User: The target is a histidine triad domain protein from Amygdalobacter.

Target sequence: MQVDDCLFCKMARNEIAVDKVYENDELFVINDIHPKAEVHQLIIFKEHYVNFMDPAISTQAGLQGLQALVNALPVLVEKDNLAKRGFRLVQNNGENAGQSVMHIHFHFLSDPKYRDQL

Starting minibinder: GPPEFPIKVNVEQYYMAGSILNRNKKKVKVIEAENPDYYALEAIVPKSIVKEVLKAAKIKGEEKLPEKEDEYALIIIIDKKDYKPPS

Model: All structures and binding effects discussed here are computed, not measured.

User: The binder's Tyr15, in its first helix, rests against target Leu7, Met11 and Ile33. What does Tyr15→Lys do?

Model: It is strongly disfavored by the calculation. No reliable binding pose emerges, probably because a flexible, charged side chain cannot replace a ring on this hydrophobic patch.

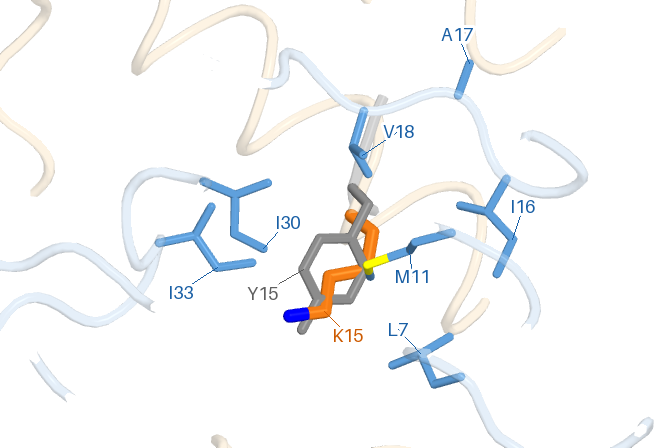
Tyr15→Lys near target Leu7, Met11 and Ile33, with the old side chain gray, the new one orange and target residues blue. In every panel, a dashed line is a polar contact in that particular model; the discussion ignores those that don't recur across predictions.

User: Arg23, on the same helix, only grazes target Asp19. How about Arg23→His?

Model: The calculation is indifferent, so the parent stays. Histidine lies against Asp19, but that contact seems to add little.

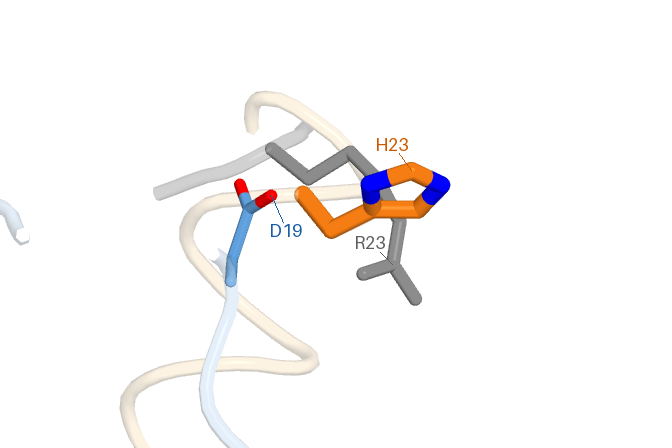
Arg23→His beside target Asp19.

User: And Tyr15→Gly, removing the ring that meets target Leu7, Met11 and Ile33?

Model: The calculation strongly disfavors it and again finds no dependable pose. Glycine leaves the patch uncovered and may also loosen the helix.

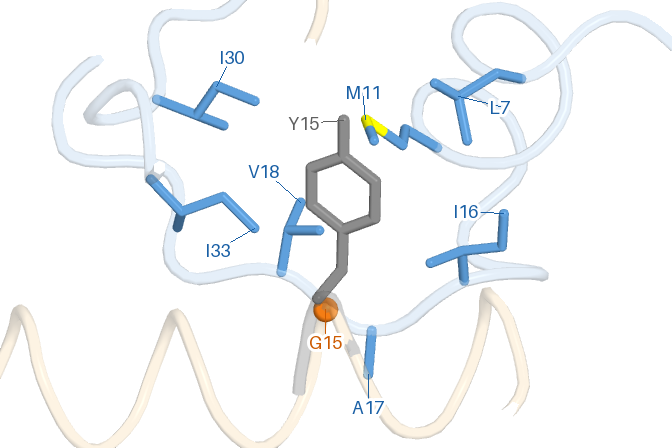
Tyr15→Gly laid onto the parent's pose, near target Leu7, Met11 and Ile33.

User: Asn22, also in the first helix, touches target Asn31. What about Asn22→Arg?

Model: This mutant is favored and becomes the parent. Arginine contacts target Ile33 and Pro35 and hydrogen-bonds to the Ile33 backbone, so its longer reach probably helps. Around target His34, binder Glu32 gains packing and a hydrogen bond, while Val30, Leu41 and Pro85 lose contact.

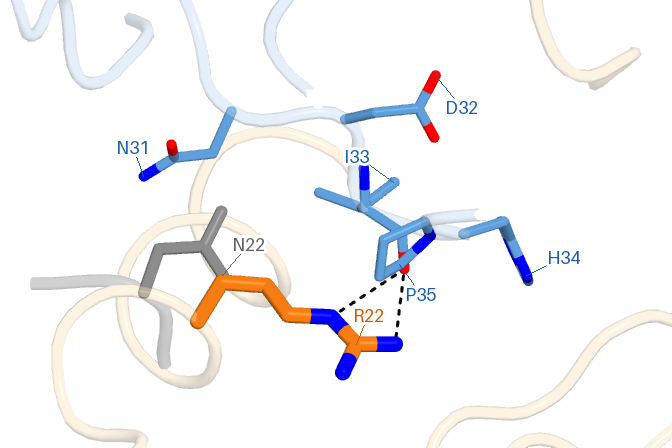
Asn22→Arg along the target stretch from Asn31 to Pro35.

User: Ser87, the binder's last residue, hydrogen-bonds to target Gly98, Ser100 and His105. How does Ser87→Gln fare?

Model: It comes out about even, and serine stays. Glutamine leans on Gly98 and gives up the side-chain hydrogen bonds, but its backbone still bonds to Ser100 and His105, which may be what matters most.

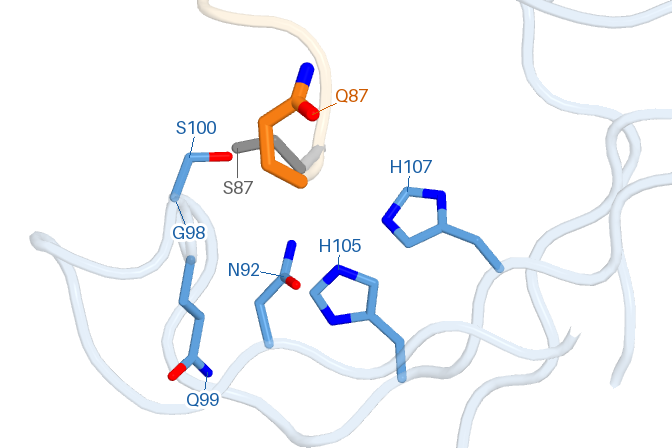
Ser87→Gln near target Gly98, Ser100 and His105.

User: Lys25, in the first helix, just brushes target Glu38. What happens with Lys25→Glu?

Model: The calculation favors it, making it the new parent. Glu25 has no lasting contact with the target, so the contacts do not explain the gain.

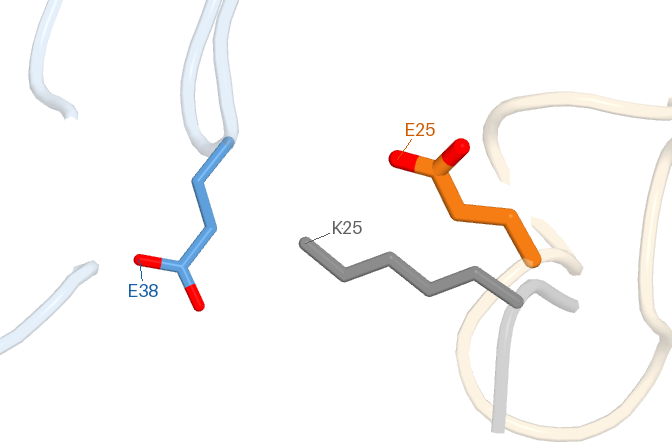
Lys25→Glu with target Glu38.

User: Arg23 now forms a salt bridge with target Asp19, and Glu32, in the second strand, packs and hydrogen-bonds with target His34. What about Arg23→Lys/Glu32→Ile?

Model: The pair is favored, and both mutations are carried forward. Lys23 still touches Asp19 and Ile32 still touches His34, without the salt bridge or hydrogen bond. Binder Arg22 shifts its hydrogen bond from the backbone of target Ile33 to that of Asp32. A nonpolar neighbor may suit His34, but neither mutation can be credited alone.

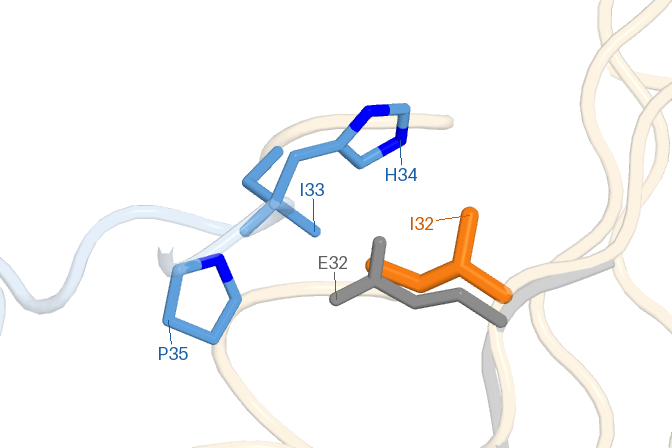
Glu32→Ile beside target Ile33, His34 and Pro35.

User: Glu12, in the first helix, contacts target Leu7 and Ile16 and makes a salt bridge with Lys10. Does Glu12→Tyr change things?

Model: It is disfavored. Tyrosine touches the same residues, but the salt bridge goes and binder Val11 leaves Leu7. Packing apparently cannot replace the charge pairing.

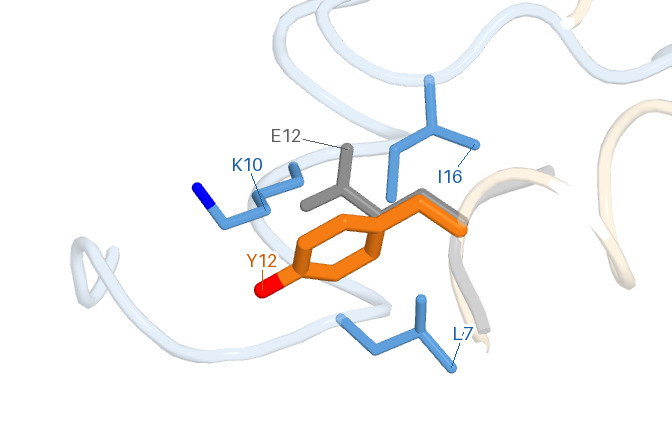
Glu12→Tyr among target Leu7, Lys10 and Ile16.

User: In this parent, Tyr15 sits on target Met11 and Ile33. And Tyr15→Arg?

Model: Strongly disfavored, with no convincing pose. Together with lysine and glycine, this suggests that the patch needs uncharged bulk.

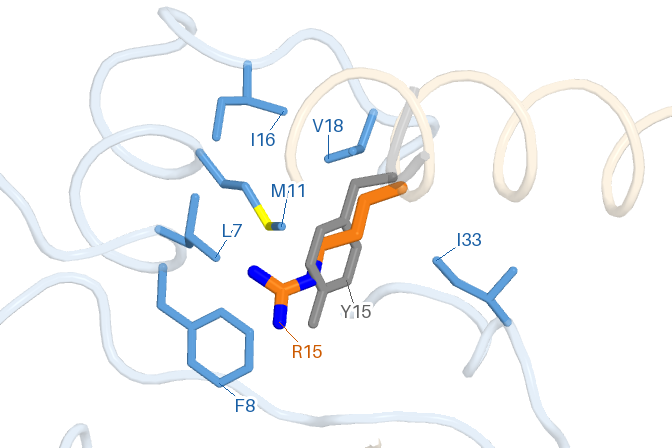
Tyr15→Arg laid onto the parent's pose, near target Met11 and Ile33.

User: Pro86, in the binder's tail, nestles against target Phe8, Leu42 and Val101. What does Pro86→Phe do?

Model: The calculation disfavors it. Phenylalanine keeps those contacts and reaches target Leu7, but binder Val11 loses Leu7, and Ser87 loses a hydrogen bond to the target's Ser100 backbone. The larger ring may nudge the tail out of place.

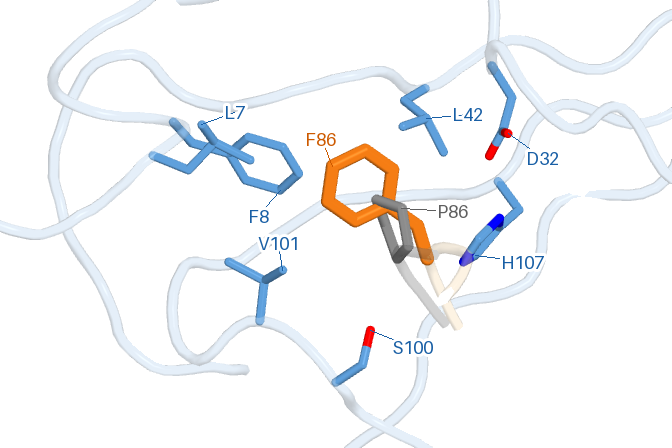
Pro86→Phe near target Leu7, Phe8, Leu42 and Val101.

User: Met16, in the first helix, lies on target Ile16 and Ala17, and Ile32 on target His34. How about Met16→Glu/Ile32→Phe?

Model: This mutant is heavily disfavored. Glu16 keeps the same neighbors, and Phe32 spreads over target Ile33, His34 and Pro35. A charge on a nonpolar surface could be the cost, or crowding by the ring; the effects cannot be separated.

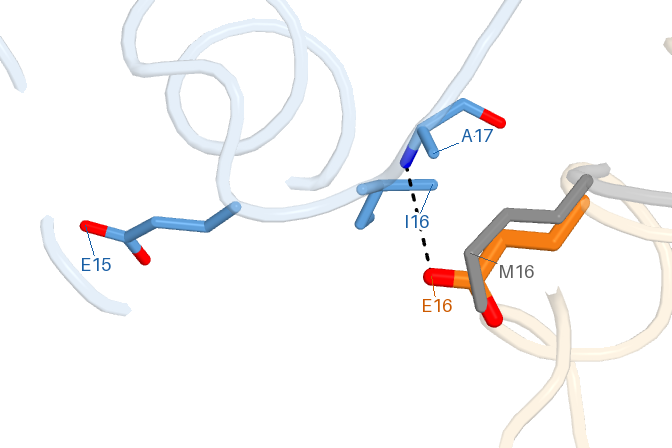
Met16→Glu beside target Ile16 and Ala17.

User: Arg22 now touches target Asn31 and Pro35 and bonds to the backbones of Asp32 and His40. Leu41, in the third strand, meets target Ile33. What about Arg22→Asn/Leu41→Tyr?

Model: The calculation strongly disfavors the pair. Asn22 only skims target Asn31, Asp32 and Ile33, while Tyr41 still meets Ile33. Losing arginine's hydrogen bonds is a likely cause, consistent with its earlier advantage, though Tyr41 may contribute.

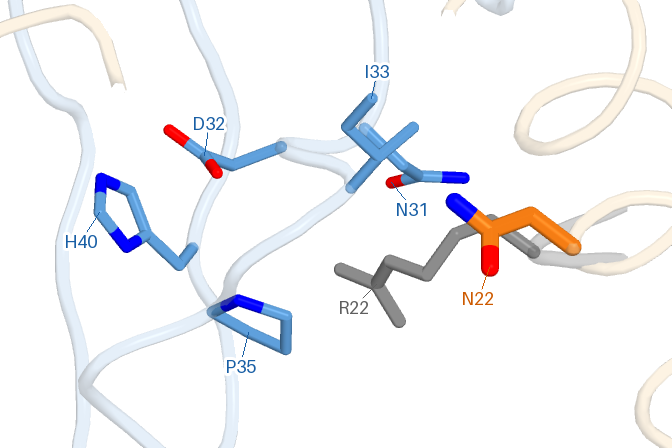
Arg22→Asn near target Asn31, Asp32, Pro35 and His40.

User: Tyr14, in the first helix, lies against target Ile33 and His34 and hydrogen-bonds to His34. What follows from Tyr14→Gln?

Model: It is strongly disfavored. Glutamine keeps only Ile33, and a new bond from binder Tyr83 to His34 does not make up the loss. The ring's cover of His34 seems important.

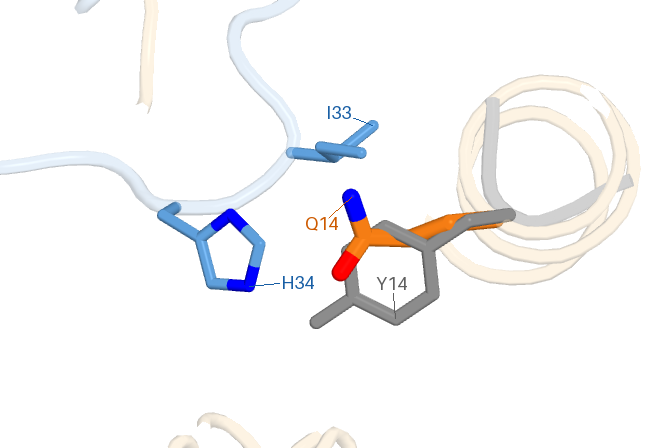
Tyr14→Gln beside target Ile33 and His34.

User: Tyr83, in the tail, also touches target Ile33 and His34, like Tyr14. And Tyr14→Glu/Tyr83→Met?

Model: Here too the calculation is strongly against. Glu14 touches Ile33 and hydrogen-bonds to His34 without packing against it, Met83 keeps only His34, and the tail's bonds to the target rearrange. The hydrogen bond seems insufficient without the rings, though either mutation could be responsible.

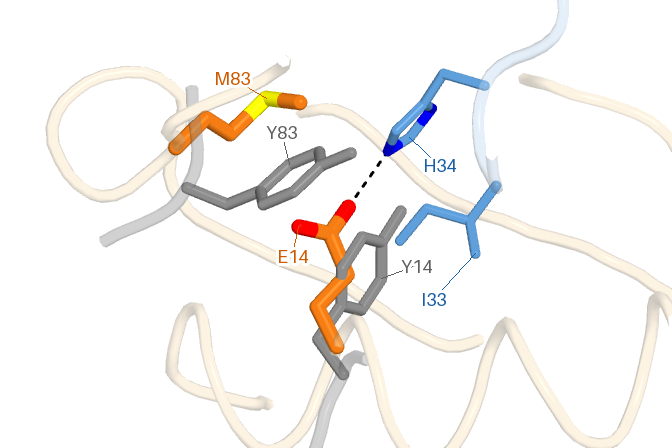
Tyr14→Glu/Tyr83→Met around target Ile33 and His34.

User: What about Pro86→Leu, where proline meets target Phe8, Leu42 and Val101?

Model: Leucine is disfavored. It keeps Phe8 and Leu42, but binder Lys84 takes over Val101, and Ser87 loses hydrogen bonds to target Ser100. As with phenylalanine, the tail may miss proline's compact, rigid shape.

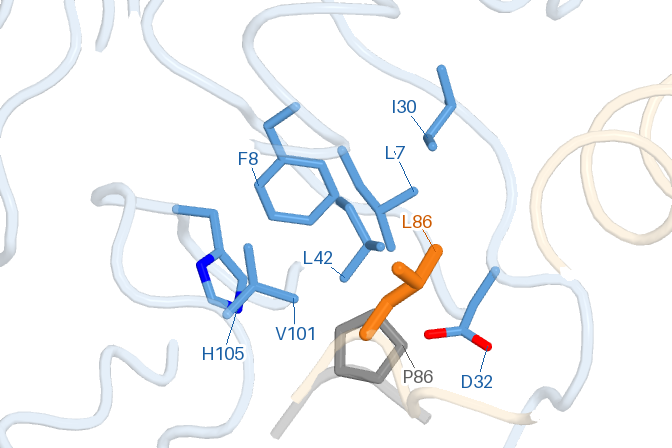
Pro86→Leu near target Phe8, Leu42 and Val101.

User: Tyr14 contacts target Ile33 and His34, and Leu41 contacts Ile33. How does Tyr14→Arg/Leu41→Ile do?

Model: The calculation strongly disfavors it and settles on no trustworthy pose. That fits the other losses of Tyr14, although Ile41 may share the blame.

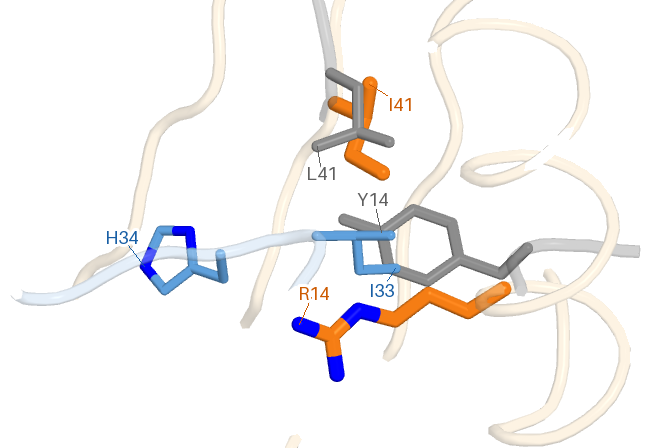
Tyr14→Arg/Leu41→Ile with target Ile33 and His34.

User: And Glu12→Ile, replacing the glutamate that pairs with target Lys10 and touches Leu7 and Ile16?

Model: It is disfavored by a wide margin. Isoleucine touches only Ile16, the pose shifts, and binder Arg22 and Ser87 lose hydrogen bonds to the target backbone. The salt bridge may help hold the whole binder in position.

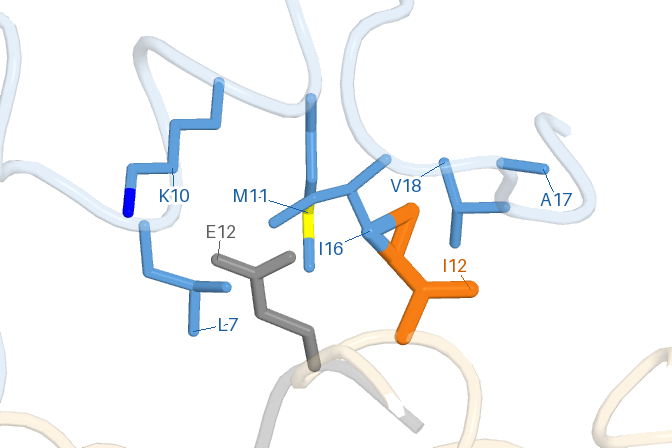
Glu12→Ile near target Leu7, Lys10 and Ile16.

User: Pro85, in the tail, touches target His34 and bonds through its backbone to Ser100, while Glu12 pairs with target Lys10. What about Glu12→Asn/Pro85→Val?

Model: This pair is strongly disfavored. Val85 preserves proline's contacts, whereas Asn12 keeps only target Ile16, and binder Tyr83 leaves His34. The missing salt bridge is again a plausible cause, but a more flexible tail could matter too.

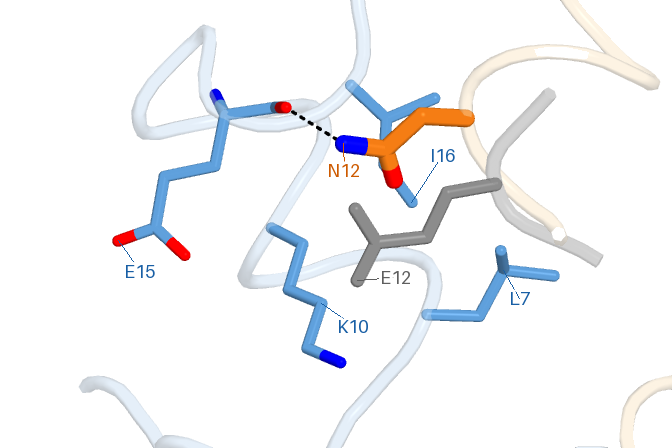
Glu12→Asn near target Leu7, Lys10 and Ile16.

User: Tyr83 rests on target Ile33 and His34. What does Tyr83→Phe do?

Model: The calculation sees little difference, so tyrosine stays. Phenylalanine makes the same contacts, suggesting that the hydroxyl is dispensable.

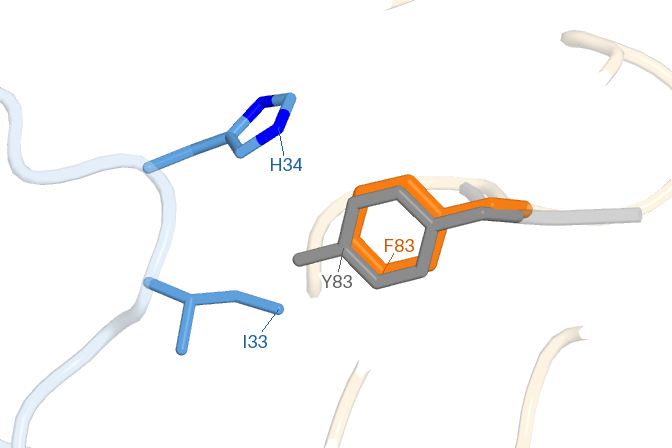
Tyr83→Phe beside target Ile33 and His34.

User: Which design is best overall?

Model: The one carrying Asn22→Arg/Arg23→Lys/Lys25→Glu/Glu32→Ile. The calculation strongly favors it over the start, and its predicted interface is confident.

Final sequence: GPPEFPIKVNVEQYYMAGSILRKNEKKVKVIIAENPDYYALEAIVPKSIVKEVLKAAKIKGEEKLPEKEDEYALIIIIDKKDYKPPS

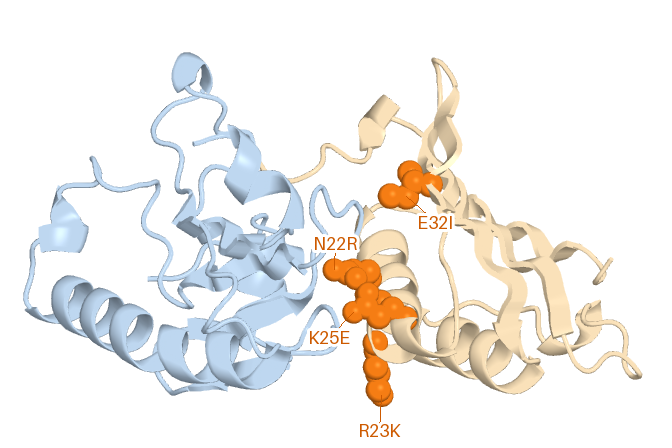
The final complex, with the target pale blue, the binder pale orange and side chains that differ from the start as orange spheres.

User: What does this target want from a binder?

Model: The predictions favor an interface carried by the first helix and the tail. On the helix, they favor Tyr15 over target Met11 and Ile33, Tyr14 against target Ile33 and His34, an acidic Glu12 facing target Lys10, and a long Arg22 bonding to the target backbone. In the tail, they favor a compact Pro86 against target Phe8, Leu42 and Val101, with the neighboring backbone bonded to target Ser100 and His105.

Binder position 83 accepts tyrosine or phenylalanine, and positions 23 and 87 tolerate some change. Glu25 is favored for unclear reasons, and Lys23 and Ile32 are supported only as a pair. The predictions argue against trading Tyr14 or Tyr15 for small, charged or flexible polar residues, removing the charge at 12, or putting a bulkier residue at 86, even when the replacement touches more of the target.